Biochemist: Which surface does the binder cover on this target, an MbcA/ParS/Xre antitoxin family protein from Kiloniella sp.?

The target sequence is MICVLFDKWGLTEQEGCEILGCTLGEYQVLKTGEDEGVEAKVKERITEVSRINKGLRLLFKDPKRGEAWVKKPNKAFEGRSAFEIMKSDLVRVRKYLEAELW

The starting binder, a minibinder, is SLKERAAERFVRRKTRRLIRFALRQDPEEVDLEDLKHALRVLSRMYVRRNMGDEIDEEMLSVLDSIIEKELEEFKKGGYENEQ

Folding the sequences together gives this model.
Amino acid sequence: MICVLFDKWGLTEQEGCEILGCTLGEYQVLKTGEDEGVEAKVKERITEVSRINKGLRLLFKDPKRGEAWVKKPNKAFEGRSAFEIMKSDLVRVRKYLEAELW
Amino acid sequence: SLKERAAERFVRRKTRRLIRFALRQDPEEVDLEDLKHALRVLSRMYVRRNMGDEIDEEMLSVLDSIIEKELEEFKKGGYENEQ
């Protein structure tokens, strides 16, 4: 699920927590497929990440290119990667991708 | 019909927008198959959303032809002059 996706993006569990704004304890709960005890703000960020992934799967026929895009330096983000922006402004990344799609 | 012309305009505009988007990501690694794949999905979503049960294979074939033509024109004029 979300944790499997982050593994494919090459993120550590700590990096996944940084994107979701959650504790490692919450992250372990999410790994089981449950969301009991997970704050609403974390669930909202999971939805944003899912939308980002949907955009990447559309834009890149080979999923590995979309997965690699996440940590690749990007001019749209002032030379930083989408991963670096996701930590503080997840919606900016989602909107950036969706502006071209929907 | 008006709906068919709107779909053709959408596809033309979207193709050009996605080409520019791909160039912004990496001008040396634009993959035309990625663009074709994305545009075919997006065109069918547009048609399903805006034309409903009026969809037929001839209309989809016309939209696919527009995508191919726009990508061919980009390939001839865009990449050769961008580097």
């Amino acid at each position: 699920m979300i944790c499997v996706l982050f593994d494919k993006w090459g993120l550590t569990e700590q990096e996944g927590c940084e994107i979701l704004g959650c504790t490692l304890g919450e992250y372990q709960v999410l790994k089981t497929g449950e969301d009991e005890g997970v704050e609403a703000k974390v669930k909202e960020r999971i939805t944003e990440v899912s939308r980002i992934n949907k955009g990447l799967r559309l834009l890149f026929k080979d999923p590995k290119r979309g997965e690699a895009w996440v940590k690749k330096p990007n001019k749209a983000f002032e030379g930083r990667s989408a991963f670096e922006i996701m930590k503080s402004d997840l919606v900016r990344v989602r909107k950036y991708l969706e502006a071209e799609l929907w | 019909s008006l709906k068919e012309r709107a779909a053709e305009r959408f596809v033309r505009r979207k193709t050009r927008r996605l080409i520019r988007f791909a160039l912004r990501q990496d001008p040396e690694e634009v993959d035309l198959e990625d663009l074709k794949h994305a545009l075919r999905v997006l065109s069918r979503m547009y048609v399903r959303r805006n034309m409903g049960d009026e969809i037929d294979e001839e209309m989809l074939s016309v939209l696919d032809s527009i995508i191919e033509k726009e990508l061919e024109e980009f390939k001839k004029g865009g990449y050769e002059n961008e580097q």

Structural biologist: Its first two helices cover a hydrophobic patch that includes target Leu58, Leu59, Phe60, Tyr96, Leu101 and Trp102, bordered by charged Lys61, Arg65, Lys72 and Glu100. Every structure here, and every gain, loss or lack of change, is a computational estimate rather than a measurement.

Biochemist: With that binder as the template, what does L18F+A38M+M45L do?

Structural biologist: It is predicted to destabilize the complex greatly. In the template, binder Leu18, Ala38 and Met45 rest against target Glu100, Leu58 and Trp102, respectively. Larger side chains at 18 and 38 may crowd the interface, but no reliable binding arrangement emerges to show this.

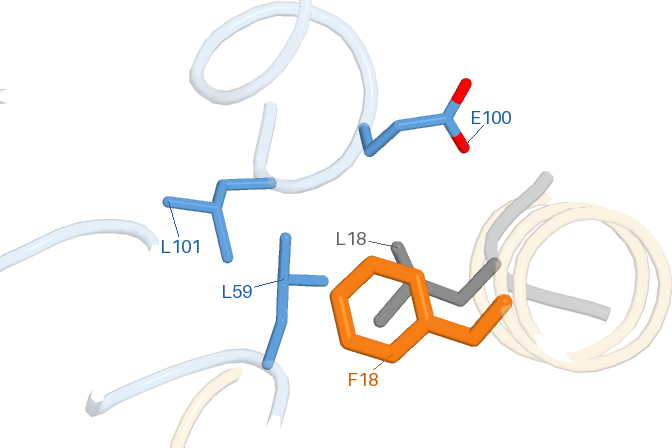
L18F near target Leu59, Glu100 and Leu101, with the old side chain gray, the new one orange and target residues blue. Each close-up shows one of several predicted models, with close polar atoms joined by dashes; some don't hold up in repeat predictions, and the text doesn't count them.

Biochemist: And R17Q+L18F+D34L?

Structural biologist: Expected affinity falls sharply, and the binder's placement becomes uncertain. Besides enlarging position 18, this removes the charges that pair binder Arg17, in helix 1, with target Glu100, and binder Asp34, in helix 2, with target Arg65. The individual effects cannot be separated.

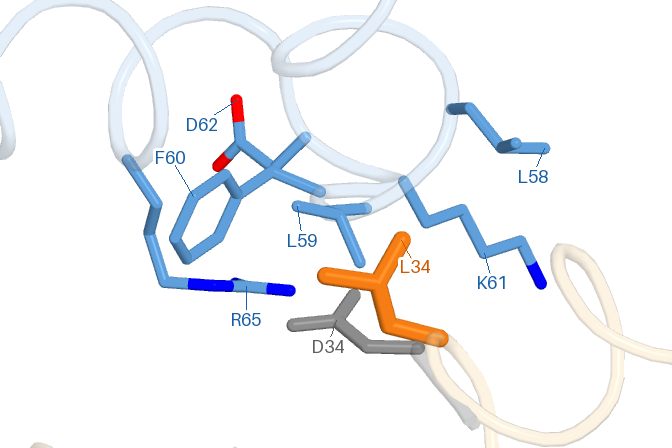
D34L laid onto the earlier design's pose, near target Phe60, Lys61 and Arg65.

Biochemist: What about R17Q+D34I+M45N?

Structural biologist: Strong destabilization is predicted, again without a dependable model. The same charges disappear, and a short, polar asparagine replaces the methionine lying against target Trp102, plausibly a poor exchange beside an aromatic ring.

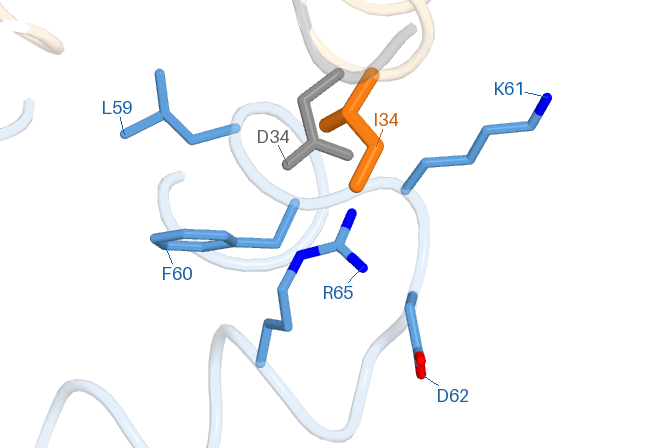
D34I laid onto the earlier design's pose, near target Phe60, Lys61 and Arg65.

Biochemist: How does F21Y+D34L+V41A fare?

Structural biologist: It is expected to reduce affinity greatly. Binder Phe21 normally nestles against target Leu59, Tyr96 and Glu100, where an added hydroxyl might not fit. Leu34 cannot form a salt bridge, and alanine offers target Leu58 less surface than binder Val41. With the docking unresolved, these remain possibilities.

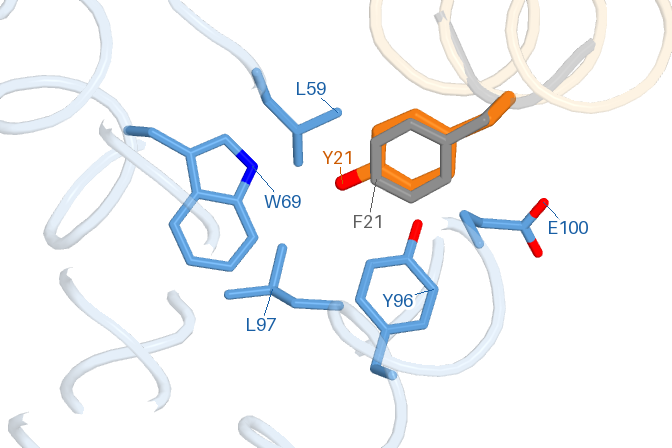
F21Y laid onto the earlier design's pose, near target Leu59, Trp69 and Tyr96.

Biochemist: And K14L+F21Y+M45L?

Structural biologist: The complex is predicted to be far less stable, with no trustworthy orientation. Binder Lys14 hydrogen-bonds to the backbone of target Glu100, which a leucine side chain cannot do. The edits at 21 and 45 also alter hydrophobic contacts, so the cause is unclear.

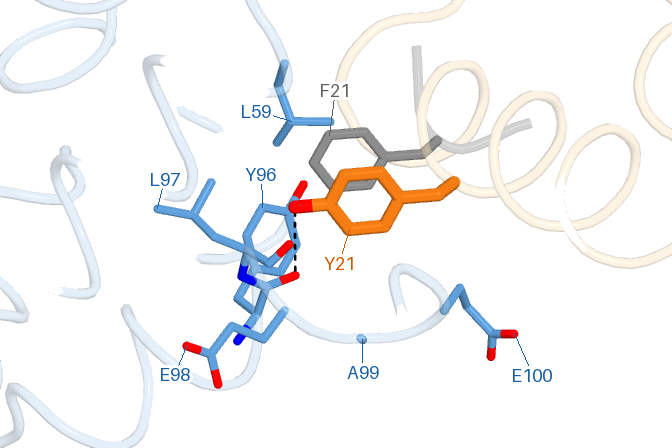
F21Y near target Leu59, Tyr96, Leu97 and Glu100.

Biochemist: What happens with L18T+F21L+D26N?

Structural biologist: A large reduction in affinity is expected. Two helix 1 side chains shrink, and binder Asp26, in the following loop, loses the charge that pairs with target Lys72. Poorer packing is plausible, though the model is too uncertain to confirm it.

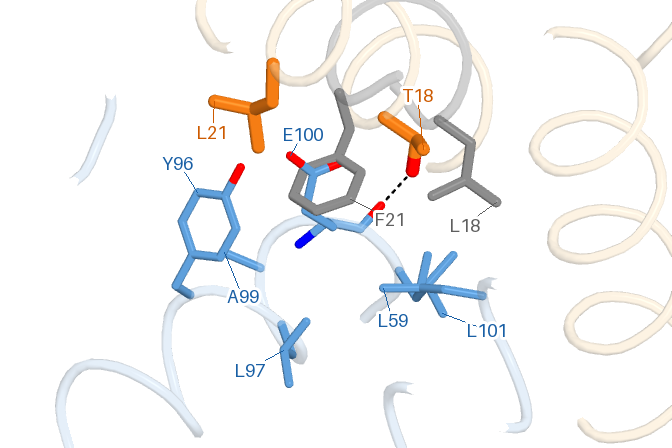
F21L and L18T near target Leu59, Tyr96, Glu100 and Leu101.

Biochemist: What about D34E alone?

Structural biologist: It is predicted to destabilize the complex substantially. Like aspartate, binder Glu34 touches target Phe60, hydrogen-bonds to the Lys61 backbone and pairs with Arg65. However, binder Glu29, Asp31 and Glu33 lose their salt bridges to target Lys72, Arg65 and Lys61, respectively. The extra methylene may displace this acidic stretch, suggesting that length matters as well as charge.

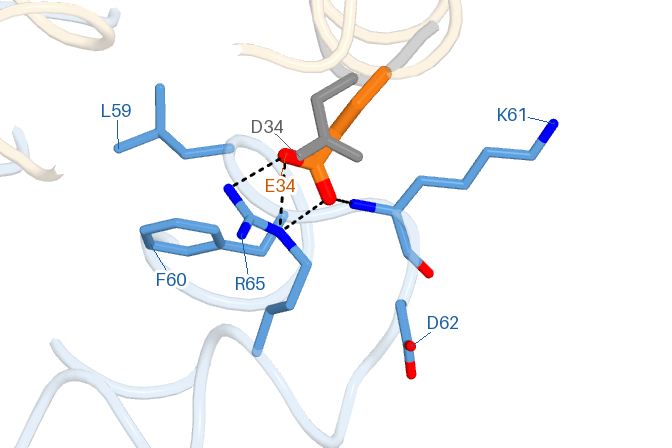
D34E near target Phe60, Lys61 and Arg65.

Biochemist: And D31N?

Structural biologist: This is expected to enhance affinity. In the loop before helix 2, binder Asp31 forms a salt bridge with target Arg65, whereas neutral Asn31 only grazes it. The contacts don't explain the gain, although binder Asp34 already offers Arg65 a negative partner. This design becomes the template.

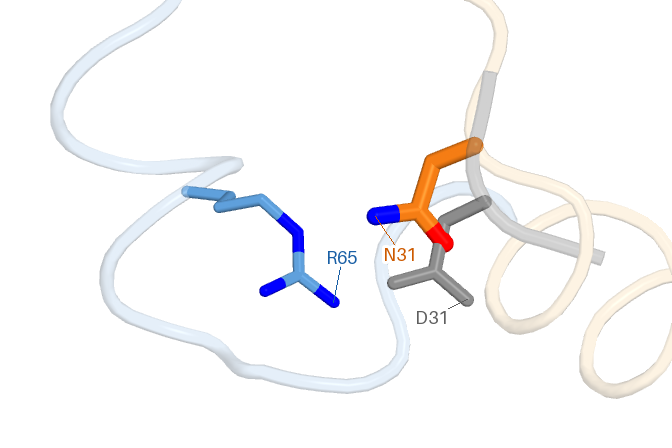
D31N beside target Arg65.

Biochemist: What does L18Y+S43L+S65E do on that background?

Structural biologist: Together they are predicted to stabilize the complex. Binder Leu18 lies against target Glu100, whereas Tyr18 leans on target Leu59 and hydrogen-bonds to its backbone. Binder Phe21 gains contact with target Phe60 and Trp69, and binder Arg17 packs against Glu100. Meanwhile, binder Lys14 loses its hydrogen bond, and binder Ala38 and Leu42 ease away from target Leu58.

Binder positions 43 and 65 have no persistent target contact before or after, though leucine and glutamate generally favor helices more than serine does. No single edit can be credited, and all three enter the template.

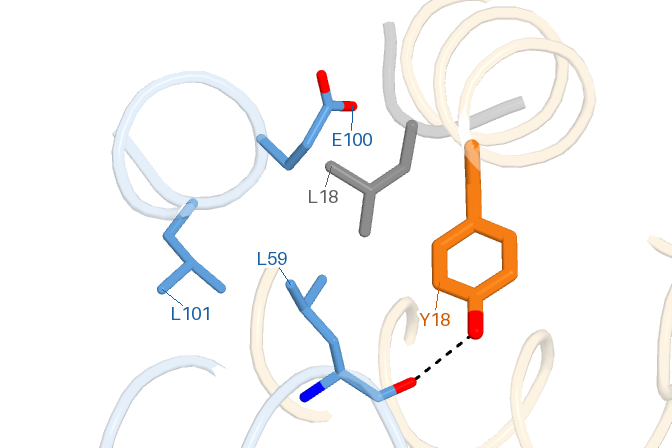
L18Y near target Leu59, Glu100 and Leu101.

Biochemist: And Y18L+V41I+D53E?

Structural biologist: Expected affinity rises. The restored Leu18 gives up tyrosine's hydrogen bond and just brushes target Leu59 and Glu100, while binder Lys14 regains the Glu100 backbone. Binder Ile41 sits against target Leu58 as valine does, perhaps covering it better with its extra carbon. Binder loop position 53 has no lasting target contact with either acid.

Some packing is lost, between binder Arg17 and target Glu100 and between binder Asn31 and Asp34 and target Arg65. The gain belongs to the combination, which becomes the template, but it suggests that Tyr18 is dispensable.

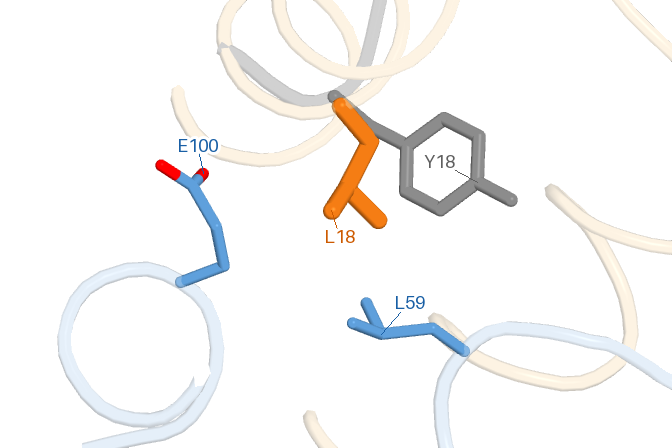
Y18L near target Leu59 and Glu100.

Biochemist: What does A38W do?

Structural biologist: It is predicted to destabilize the complex severely. Binder Ala38 scarcely reaches target Leu58 and Leu59; tryptophan presses against both and Leu101, and binder Gln25 gains hydrogen bonds to target Trp69, Asn74 and Tyr96. Yet binder Phe21 loses target Phe60 and Trp69, and binder Lys14 loses Glu100. The bulky ring on helix 2 may be pushing helix 1 out of place.

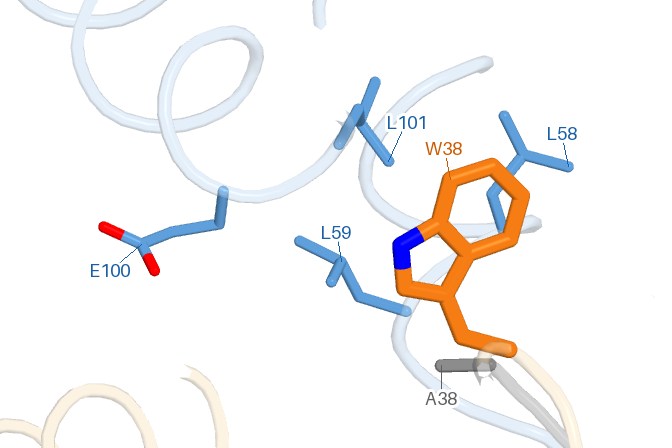
A38W near target Leu58, Leu59 and Leu101.

Biochemist: And R17Q by itself?

Structural biologist: It is expected to reduce affinity. Binder Gln17 keeps arginine's hydrogen bond to the target Ala99 backbone, but meets Glu100 through packing and a hydrogen bond instead of a salt bridge. Binder Gln25 also trades its hold on target Lys72 for a hydrogen bond to Trp69. The likely lesson is that Glu100 prefers a positive partner.

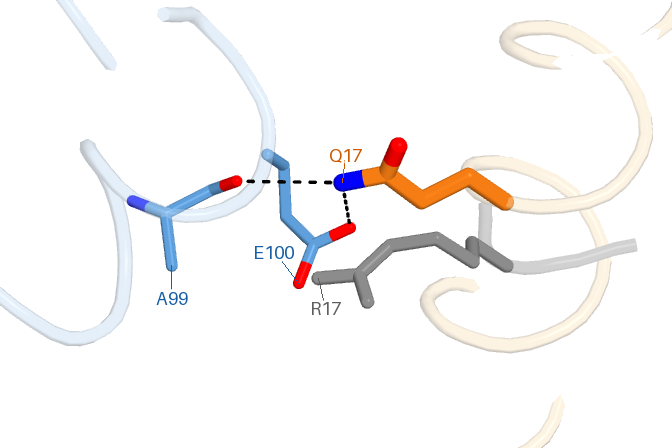
R17Q near target Ala99 and Glu100.

Biochemist: How about L18M+N31G+E33H?

Structural biologist: Predicted stability drops steeply, leaving no credible arrangement to inspect. Binder Leu18 and Asn31 touch the target only lightly, but Glu33 pairs with target Lys61. Histidine would forfeit that salt bridge, and glycine might loosen the loop; neither effect is isolated.

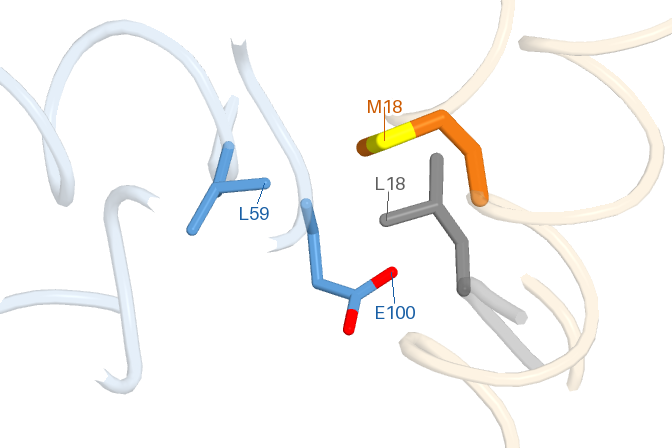
L18M near target Leu59 and Glu100.

Biochemist: And L18I?

Structural biologist: A large loss of affinity is expected. Binder Ile18 keeps leucine's faint contact with target Leu59 but not with Glu100. Binder Phe21 loses target Phe60 and Trp69, and binder Arg24 loses its backbone hydrogen bond with target Lys75. New contacts from binder Gln25 to target Trp69 and Tyr96, and from binder Glu29 to target Lys72, apparently don't compensate. Branching next to the backbone may alter how helix 1 sits.

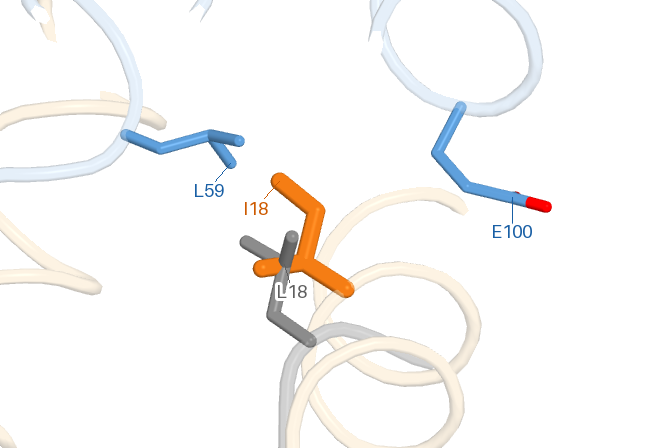
L18I near target Leu59 and Glu100.

Biochemist: What about F21Y+D26E+E33R?

Structural biologist: The complex is predicted to be strongly destabilized, with no convincing placement. Tyrosine adds a hydroxyl to binder Phe21, by now surrounded by largely hydrophobic target residues, and binder Arg33 could repel target Lys61. Binder Asp26 has no stable target contact in this template. Any of the edits could contribute.

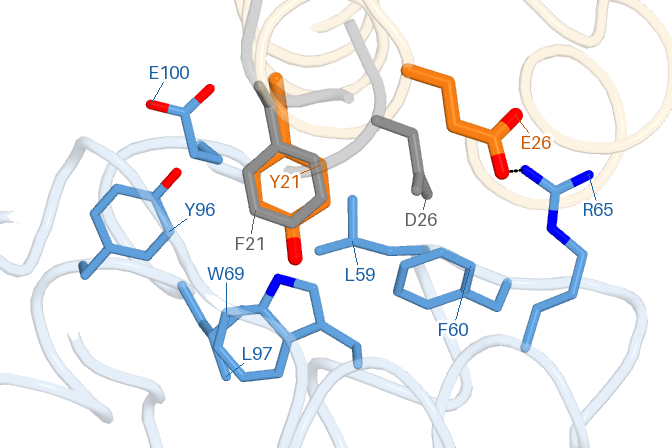
F21Y and D26E with target Leu59, Phe60, Arg65, Trp69 and Tyr96.

Biochemist: And L18A+D26L+H37N?

Structural biologist: This is expected to reduce affinity greatly, and the binding geometry is undetermined. Binder His37, in helix 2, hydrogen-bonds to the target Arg57 backbone and rests on Lys61, and the shorter asparagine may not reach. Trimming Leu18 and making loop position 26 hydrophobic could also matter.

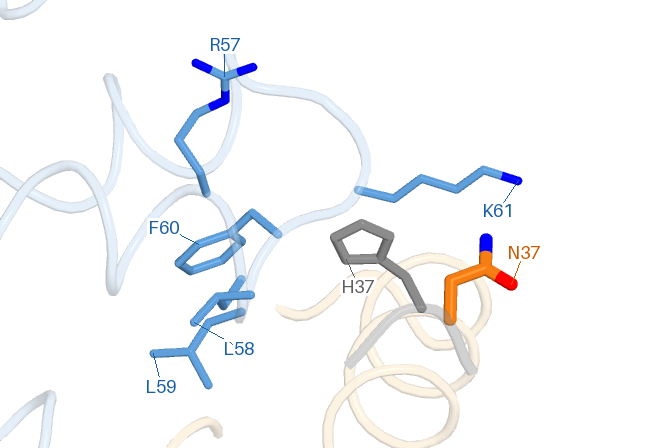
H37N laid onto the earlier design's pose, near target Arg57, Leu58 and Lys61.

Biochemist: Which design is best overall?

Structural biologist: The template carrying D31N+V41I+S43L+D53E+S65E, with leucine back at 18. It is predicted to form a far more stable complex than the starting binder, and its interface is modelled with confidence.

Its sequence is SLKERAAERFVRRKTRRLIRFALRQDPEEVNLEDLKHALRILLRMYVRRNMGEEIDEEMLSVLDEIIEKELEEFKKGGYENEQ

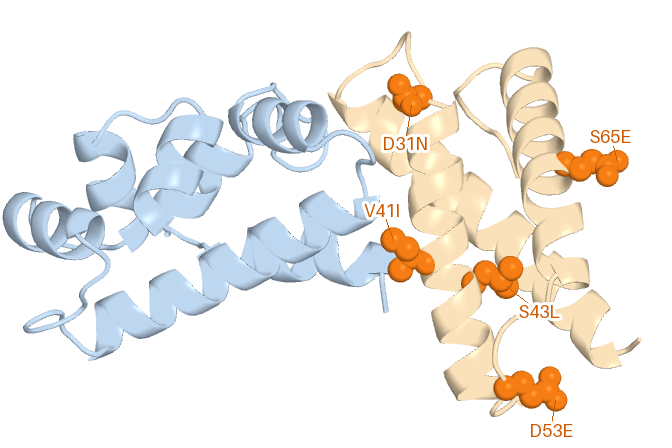
The whole final complex, with the target pale blue, the binder pale orange and side chains that differ from the start as orange spheres.

Biochemist: So what does this target want from a binder?

Structural biologist: The predictions favor a hydrophobic center, with binder Phe21 among target Leu59, Phe60, Trp69, Tyr96 and Leu97, and binder Ile41, Leu42 and Met45 against target Leu58, Leu101 and Trp102, respectively. Around it they favor positive Arg17 facing target Glu100, acidic Glu33 facing target Lys61, short acidic Asp34 facing target Arg65, and hydrogen bonds from binder Lys14, Arg24, Gln25 and His37. Several of these positions change only in combinations, or not at all, so their support comes mainly from modelled contacts.

Single edits give firmer guidance on the binder. The predictions favor neutral asparagine over aspartate at 31, and they argue against removing the charge at 17, putting isoleucine at 18, lengthening the acid at 34 or crowding position 38 with tryptophan.